Student: The target is the small ubiquitin-related modifier 1-like protein from Sesamum: MRPGETSNGKKPNHDQSIVSKIALSIKSQDGDEVYYRFPRDKRLQHLFTSYCKQKKLNYDAIAFVYDGQRVKASKTPLEMEMEDGDSIDAMMHQDGGGYALVMT

The starting binder is a nanobody: QVQLQESGGGLVQPGGSLRLSCAASGFTFGIYIMSWVRQAPGEGREWVSGIKIETGDTDYADSVKGRFTIARDNVKNTLYLLMDSLKSDDTAVYYCAKEEYDPDLGVYAITDSWGQGTQVTVSS

Structure prediction before any mutation:
Amino acid sequence: MRPGETSNGKKPNHDQSIVSKIALSIKSQDGDEVYYRFPRDKRLQHLFTSYCKQKKLNYDAIAFVYDGQRVKASKTPLEMEMEDGDSIDAMMHQDGGGYALVMT
Amino acid sequence: QVQLQESGGGLVQPGGSLRLSCAASGFTFGIYIMSWVRQAPGEGREWVSGIKIETGDTDYADSVKGRFTIARDNVKNTLYLLMDSLKSDDTAVYYCAKEEYDPDLGVYAITDSWGQGTQVTVSS
């Protein structure tokens, strides 16, 4: 019996796996909404970066809010207890050349 | 130009079955994830099921697992959702969507290319 066979099961899932993802959306203050499927155990920084990349926004100018509180980008959906269909609000700061968005 | 057109919705009794279709044009199935997303009145859009077109790997929302089956026909460029054991909570407009994967960020984004949707109504 050859003992050299190692288990590769520590991280067997492929990045293409659908398993362990949830549906989240990011809503801008003007009502625009972008829909994502995102791993429950991945840091939300990746989601927020994708949103800013897609919308051509400066990441540092955006606050992300979930359930009335600013979301730390180092957190995961699992740690935040997010569920399928949940929304995260993207709030823009007024920056020298930008405009303020109305929350209501 | 990407176009998605859903069909096959209708009125059905609880416990009944429907098969939804999504005809795609303006792109060829291959490297995308195709999915079904639904929206009940007054609700946000809820992801229902997805299939990796290249591999055939599928996934389902917990609320539909065991009752719904997603399938594709790459020759006809068509996505299907077979819905069994329908419940009143399944009443919604059903949309198909094309998902794009960013391997650097590990994020699946649904593009702005939504179909018009097809209404499914489950009532006694």

Where do they meet?

Tutor: All structures and outcomes here are computed, and none has been checked by experiment. Numbering runs sequentially along each chain, without an antibody scheme.

The site spans the edge of the target's sheet and a neighbouring helix. In the binder's CDR3 loop, Y108 and I110 form backbone hydrogen bonds with target R37 and Y35, while V107 sits between strand and helix. Binder E99 and D102 make salt bridges with target R37 and K53. The binder's framework adds V37, W47 and W114 around target Y35.

Student: What does I33W+T58V+V107E do?

Tutor: I33 in CDR1 and T58 in CDR2 have no lasting contacts, whereas V107 nestles among target Y36, F38, H46, L47 and S50. The variant is a predicted loss, with no reliable placement on the target. Putting a charge in that largely hydrophobic patch is a plausible cause, though three mutations come together.

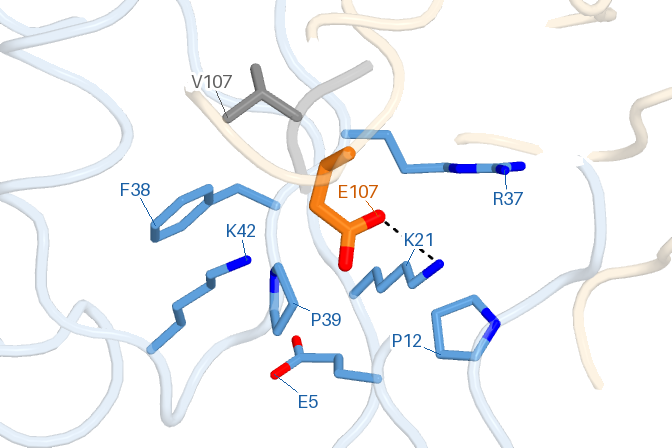
V107E is shown with the old side chain gray, the new one orange and target residues, including R37, F38 and K42, blue. Dashes in these pictures mark polar contacts in a single prediction; the text counts only contacts that most of the models share.

Student: And D102G+L105I+I110L?

Tutor: Within CDR3, D102 pairs with target K53, L105 rests on target T49 and S50, and I110 lies against target Y35. This is expected to hurt, and the pose becomes uncertain. Glycine cannot keep the salt bridge, but either reshaped hydrophobic side chain could also contribute.

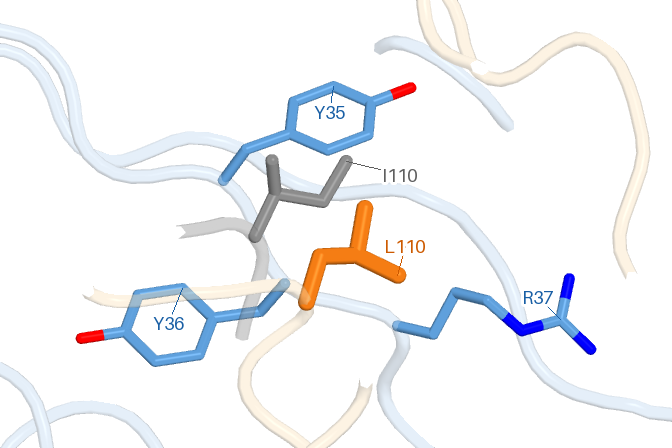
I110L is shown with target Y35, Y36 and R37.

Student: What about G106L+V107Q?

Tutor: G106 only grazes target F38, P39 and K42, next to V107 in its hydrophobic patch. The predicted effect is negative, and no dependable complex emerges. Glutamine may be too long and polar there, or leucine may restrict the loop.

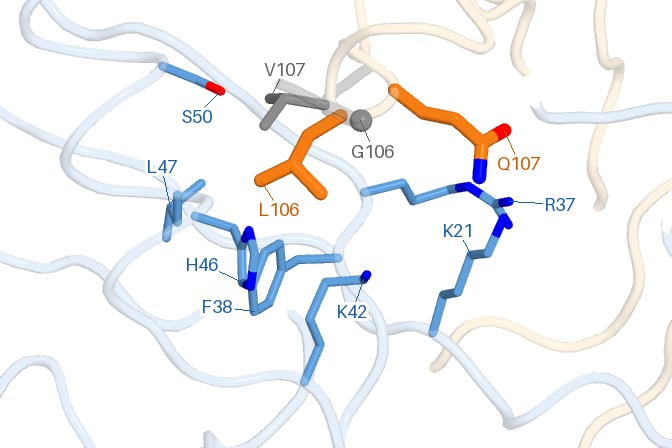
G106L+V107Q appears with target residues including F38, H46, L47 and S50.

Student: How does I33L+G106M fare?

Tutor: I33 is off the interface and G106 is at its fringe. The pair is predicted to be harmless but no improvement, so it is not kept. The pose shifts, L33 still has no stable contact, and M106 just brushes target K42. Position 106 apparently need not be glycine.

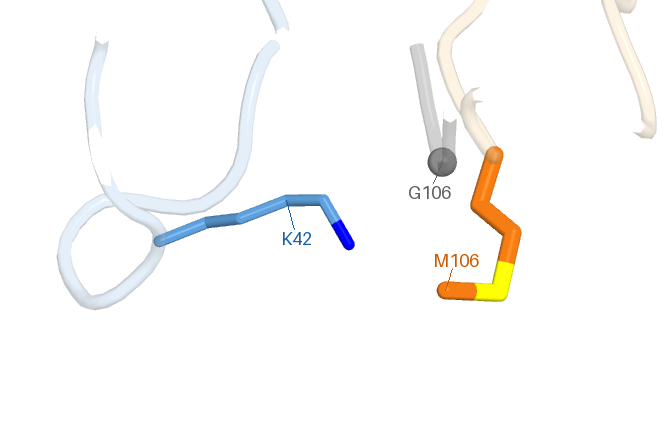
G106M is shown with target K42.

Student: What happens with T58F+E99D?

Tutor: T58 has no regular partner, while E99 in CDR3 lies against target R37 and pairs with its charge. By the model, this variant is less likely to bind, and its position is unclear. Aspartate keeps the charge but may lack the reach.

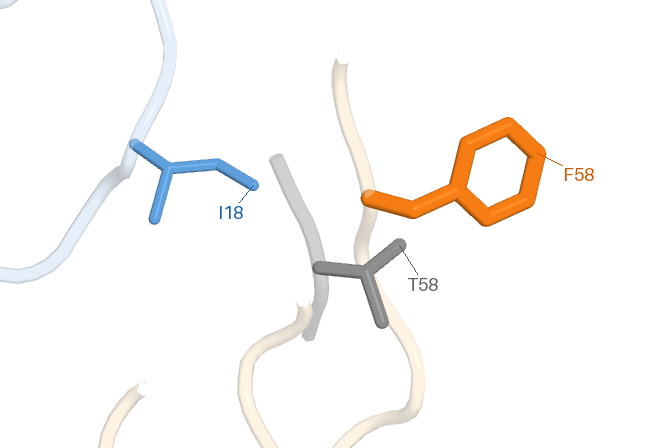
T58F is shown with target I18.

Student: And E99D alone?

Tutor: That isolates the glutamate paired with target R37. It too is a predicted loss, without a trustworthy pose. T58F is therefore not needed to explain the previous result, and side-chain length seems to matter at 99.

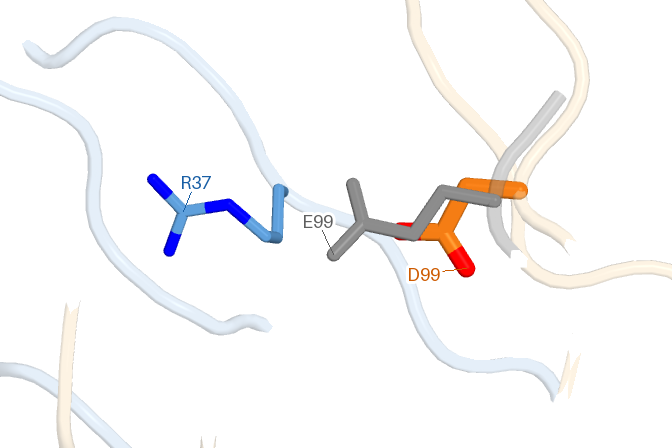
E99D is shown with target R37.

Student: What about E99Y?

Tutor: It replaces the same partner of target R37 and is predicted to be harmful. No clear arrangement results. An aromatic ring can stack on arginine, but here that seems a poor substitute for the salt bridge.

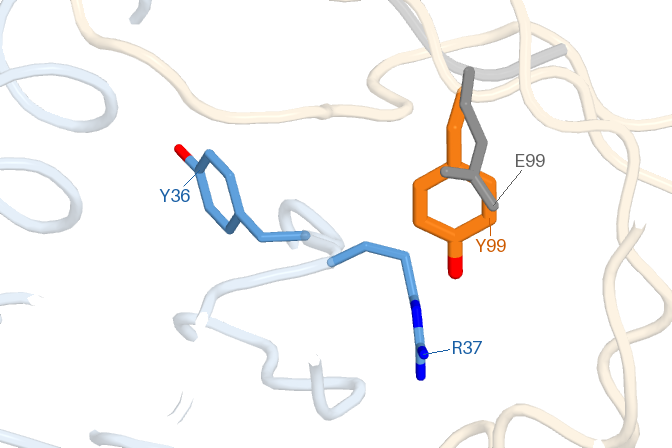
E99Y appears with target Y36 and R37.

Student: How about Y101A+V107A+Y108Q?

Tutor: Y101 makes no consistent contact, and V107 occupies the hydrophobic patch. Y108 leans on target K21 and R37, besides making its backbone bond. The combination is expected to hurt and leaves the docking unresolved. Glutamine can still offer a backbone bond, so lost aromatic packing is one candidate, but no single mutation can be blamed.

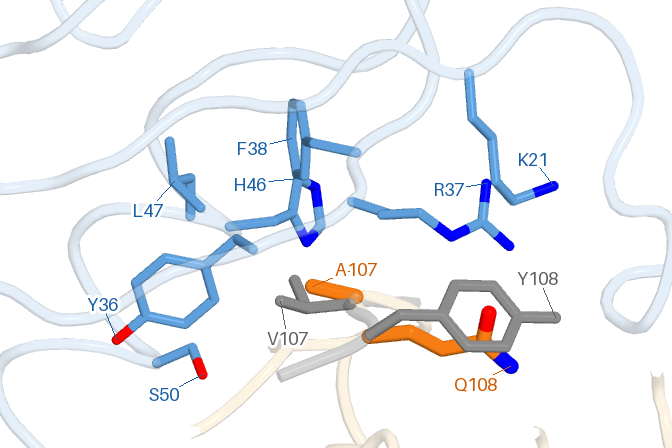
V107A+Y108Q is laid onto the earlier design's pose, with target residues including K21, R37 and F38.

Student: And D59A+L105Y+V107P?

Tutor: D59 in CDR2 touches target I18, L105 meets the target helix, and V107 lies between helix and strand. The predicted effect is negative, with no credible pose to inspect. Proline might distort the backbone just before binder Y108 pairs with the strand, though the other mutations may matter too.

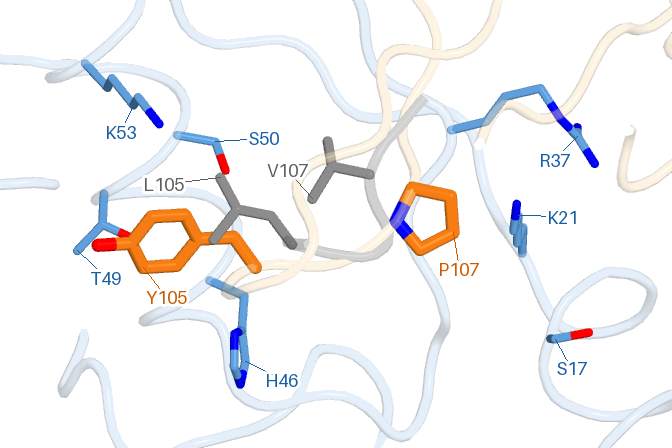
L105Y+V107P is shown with target residues including R37, H46, T49 and S50.

Student: What does I51L+K52N+E99I do?

Tutor: In CDR2, I51 skims target I18, and K52 skims target Q16 and I18. E99 holds target R37. This is a predicted loss, and the binder cannot be placed with confidence. Removing the salt bridge is a likely reason, consistent with the other replacements of E99. The starting sequence remains the working design.

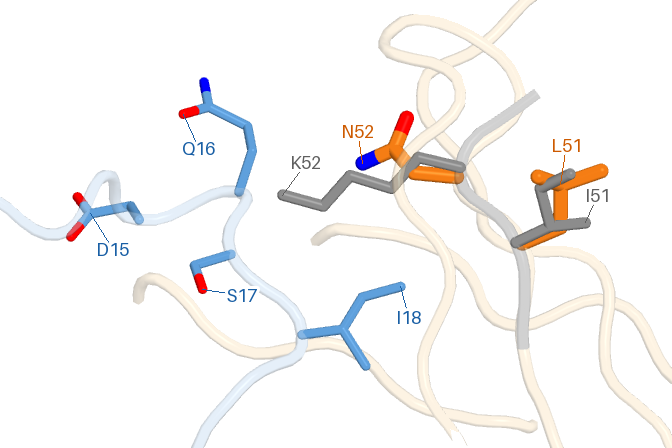
I51L+K52N is laid onto the earlier design's pose, with target D15, Q16, S17 and I18.

Student: What about L105N?

Tutor: L105 rests on T49 and S50 of the target helix. The mutation brings a large predicted gain, and this becomes the working design. N105 keeps both neighbours and adds target H46. As the pose shifts, binder D102 gains a hydrogen bond to target S50, and binder D104 and D59 gain salt bridges with target R37's neighbour on the helix side, K53, and with R37 itself, respectively.

This face of the helix is polar, so asparagine probably suits it better than leucine and lets the loop settle where its acidic groups find partners. One mutation can reorganize contacts well beyond its own.

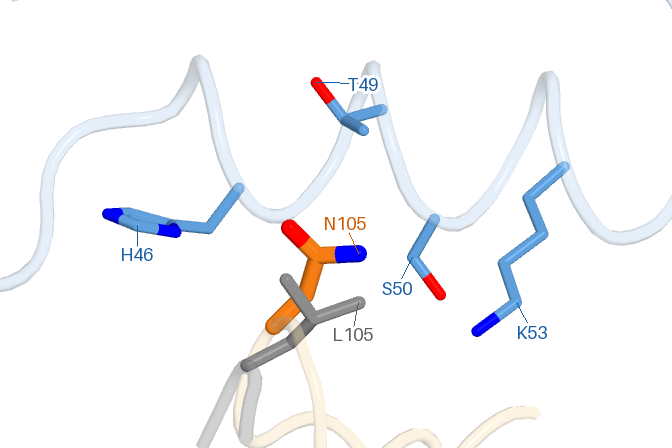
L105N is shown with target H46, T49, S50 and K53.

Student: From there, what does N105Y+D112T do?

Tutor: N105 contacts target H46, T49 and S50, while D112 in CDR3 has no stable partner. The pair is expected to hurt and is dropped. Y105 additionally reaches target K53, and binder V107 regains target L47 and S50, which it had left after L105N. However, binder D59 loses its salt bridge with target R37. The extra packing may not repay that loss, although D112T could also play a part.

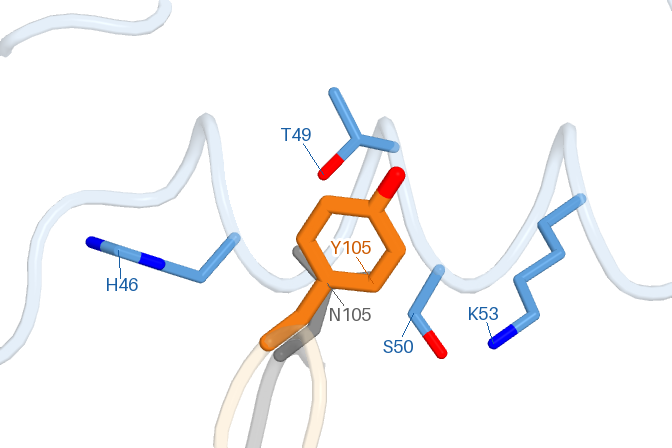
N105Y is shown with target H46, T49, S50 and K53.

Student: And N105H+V107T+Y108Q?

Tutor: In the working design, N105 sits on the helix, V107 touches target Y36 and F38, and Y108 bonds to the backbone of target R37. The variant is far less likely to bind, by the model, and has no convincing pose. Disturbing three nearby contact residues may undo the loop's fit. Both variants containing Y108Q lose, but neither isolates it.

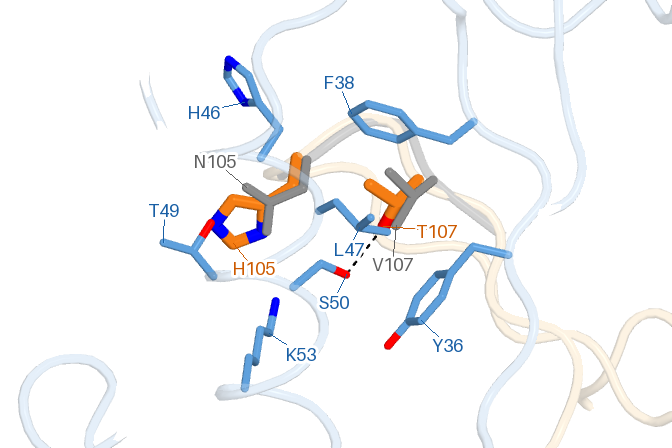
N105H+V107T appears with target residues including Y36, F38, H46 and S50.

Student: How does D57E+D59I fare?

Tutor: Both are in CDR2, where D57 has no persistent contact and D59 pairs with target R37. The predicted effect is neutral, so the working design stays. E57 lies along target S17, I18 and V19, hydrogen bonding to S17 and to the backbone of the other two. I59 meets target I18 and V19, and binder Y101 reaches target Q16. These additions may simply offset the lost salt bridge.

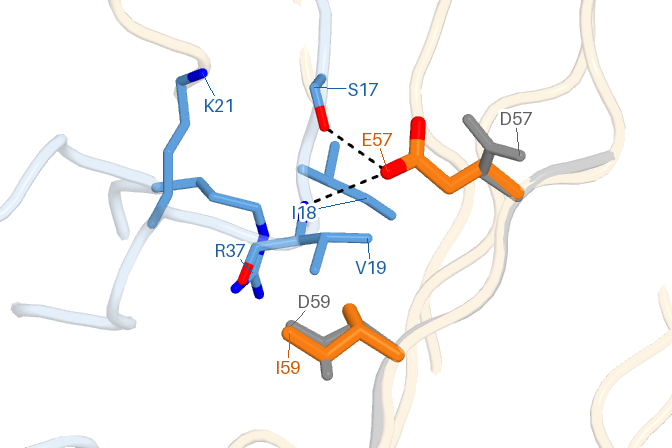
D57E+D59I is shown with target residues including S17, I18, V19 and R37, with the old binder laid onto the new pose.

Student: What about P103S+A109I?

Tutor: Within CDR3, P103 makes no sustained contact and A109 touches target Y36. Together the mutations are predicted to be helpful, and both join the working design. S103 remains off the interface, I109 keeps target Y36, and a shift in pose returns binder V107 to target L47 and S50. Isoleucine may cover the aromatic ring better, or removing proline may relax the loop.

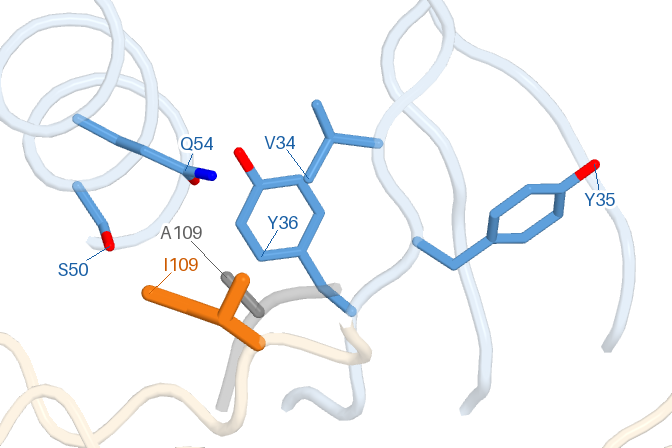
A109I is shown with target V34, Y35, Y36, S50 and Q54.

Student: And I53V+V107A+D112A?

Tutor: I53 in CDR2 and D112 have no regular partners, while V107 now contacts target Y36, F38, L47 and S50. This is a predicted gain, and all three mutations are kept. The pose moves again, A107 touches only target F38, and binder I109 reaches target Q54. V53 and A112 still lack steady contacts.

The contacts do not fully explain the gain, though a smaller residue at 107 may let the loop reseat. V107A also appears in an earlier losing variant, so its value may depend on the surrounding sequence.

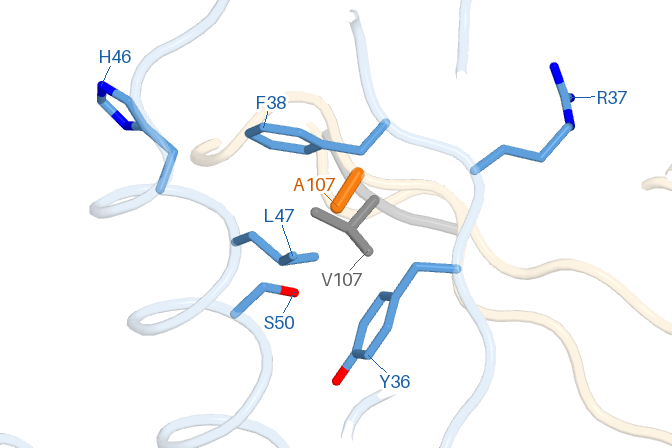
V107A is shown with target residues including Y36, F38, L47 and S50.

Student: Which design comes out best overall?

Tutor: The one carrying I53V+P103S+L105N+V107A+A109I+D112A: QVQLQESGGGLVQPGGSLRLSCAASGFTFGIYIMSWVRQAPGEGREWVSGIKVETGDTDYADSVKGRFTIARDNVKNTLYLLMDSLKSDDTAVYYCAKEEYDSDNGAYIITASWGQGTQVTVSS

It is a large predicted gain over the start, although confidence in its modelled interface is only moderate.

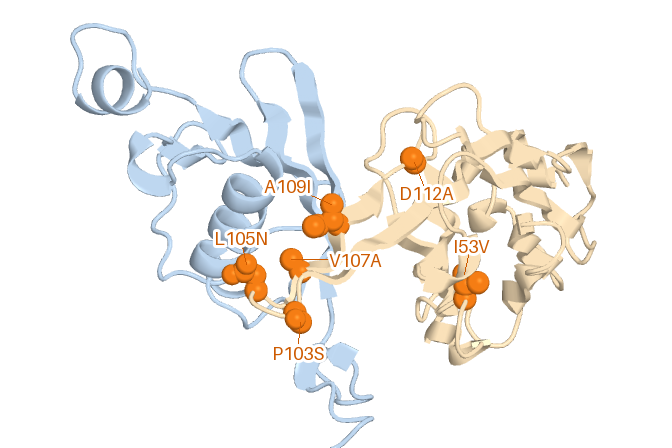
The whole final complex is shown with the target pale blue, the binder pale orange and the side chains that differ from the start as orange spheres.

Student: So what does this target want from a binder?

Tutor: The predictions favor a CDR3 that pairs with the target's strand while reaching its helix. Binder Y108 and I110 supply backbone bonds and packing at target R37 and Y35. The framework supports them, with binder R45 and W114 on target Y35 and binder W47 on target R37.

They also favor acidic partners for the target's basic residues: glutamate at binder 99 for R37, and aspartates at binder 102 and 104 for K53. Asparagine at binder 105, against the polar helix, is the one gain traced to a single mutation. Small, nonpolar alanine or valine at binder 107 suits target F38, and isoleucine at binder 109 suits target Y36, though that evidence comes from combinations.

The predictions argue against replacing binder E99, even with aspartate. Less firmly, they disfavor aromatic rings at 105, charged, polar or proline residues at 107, and giving up D102 or Y108.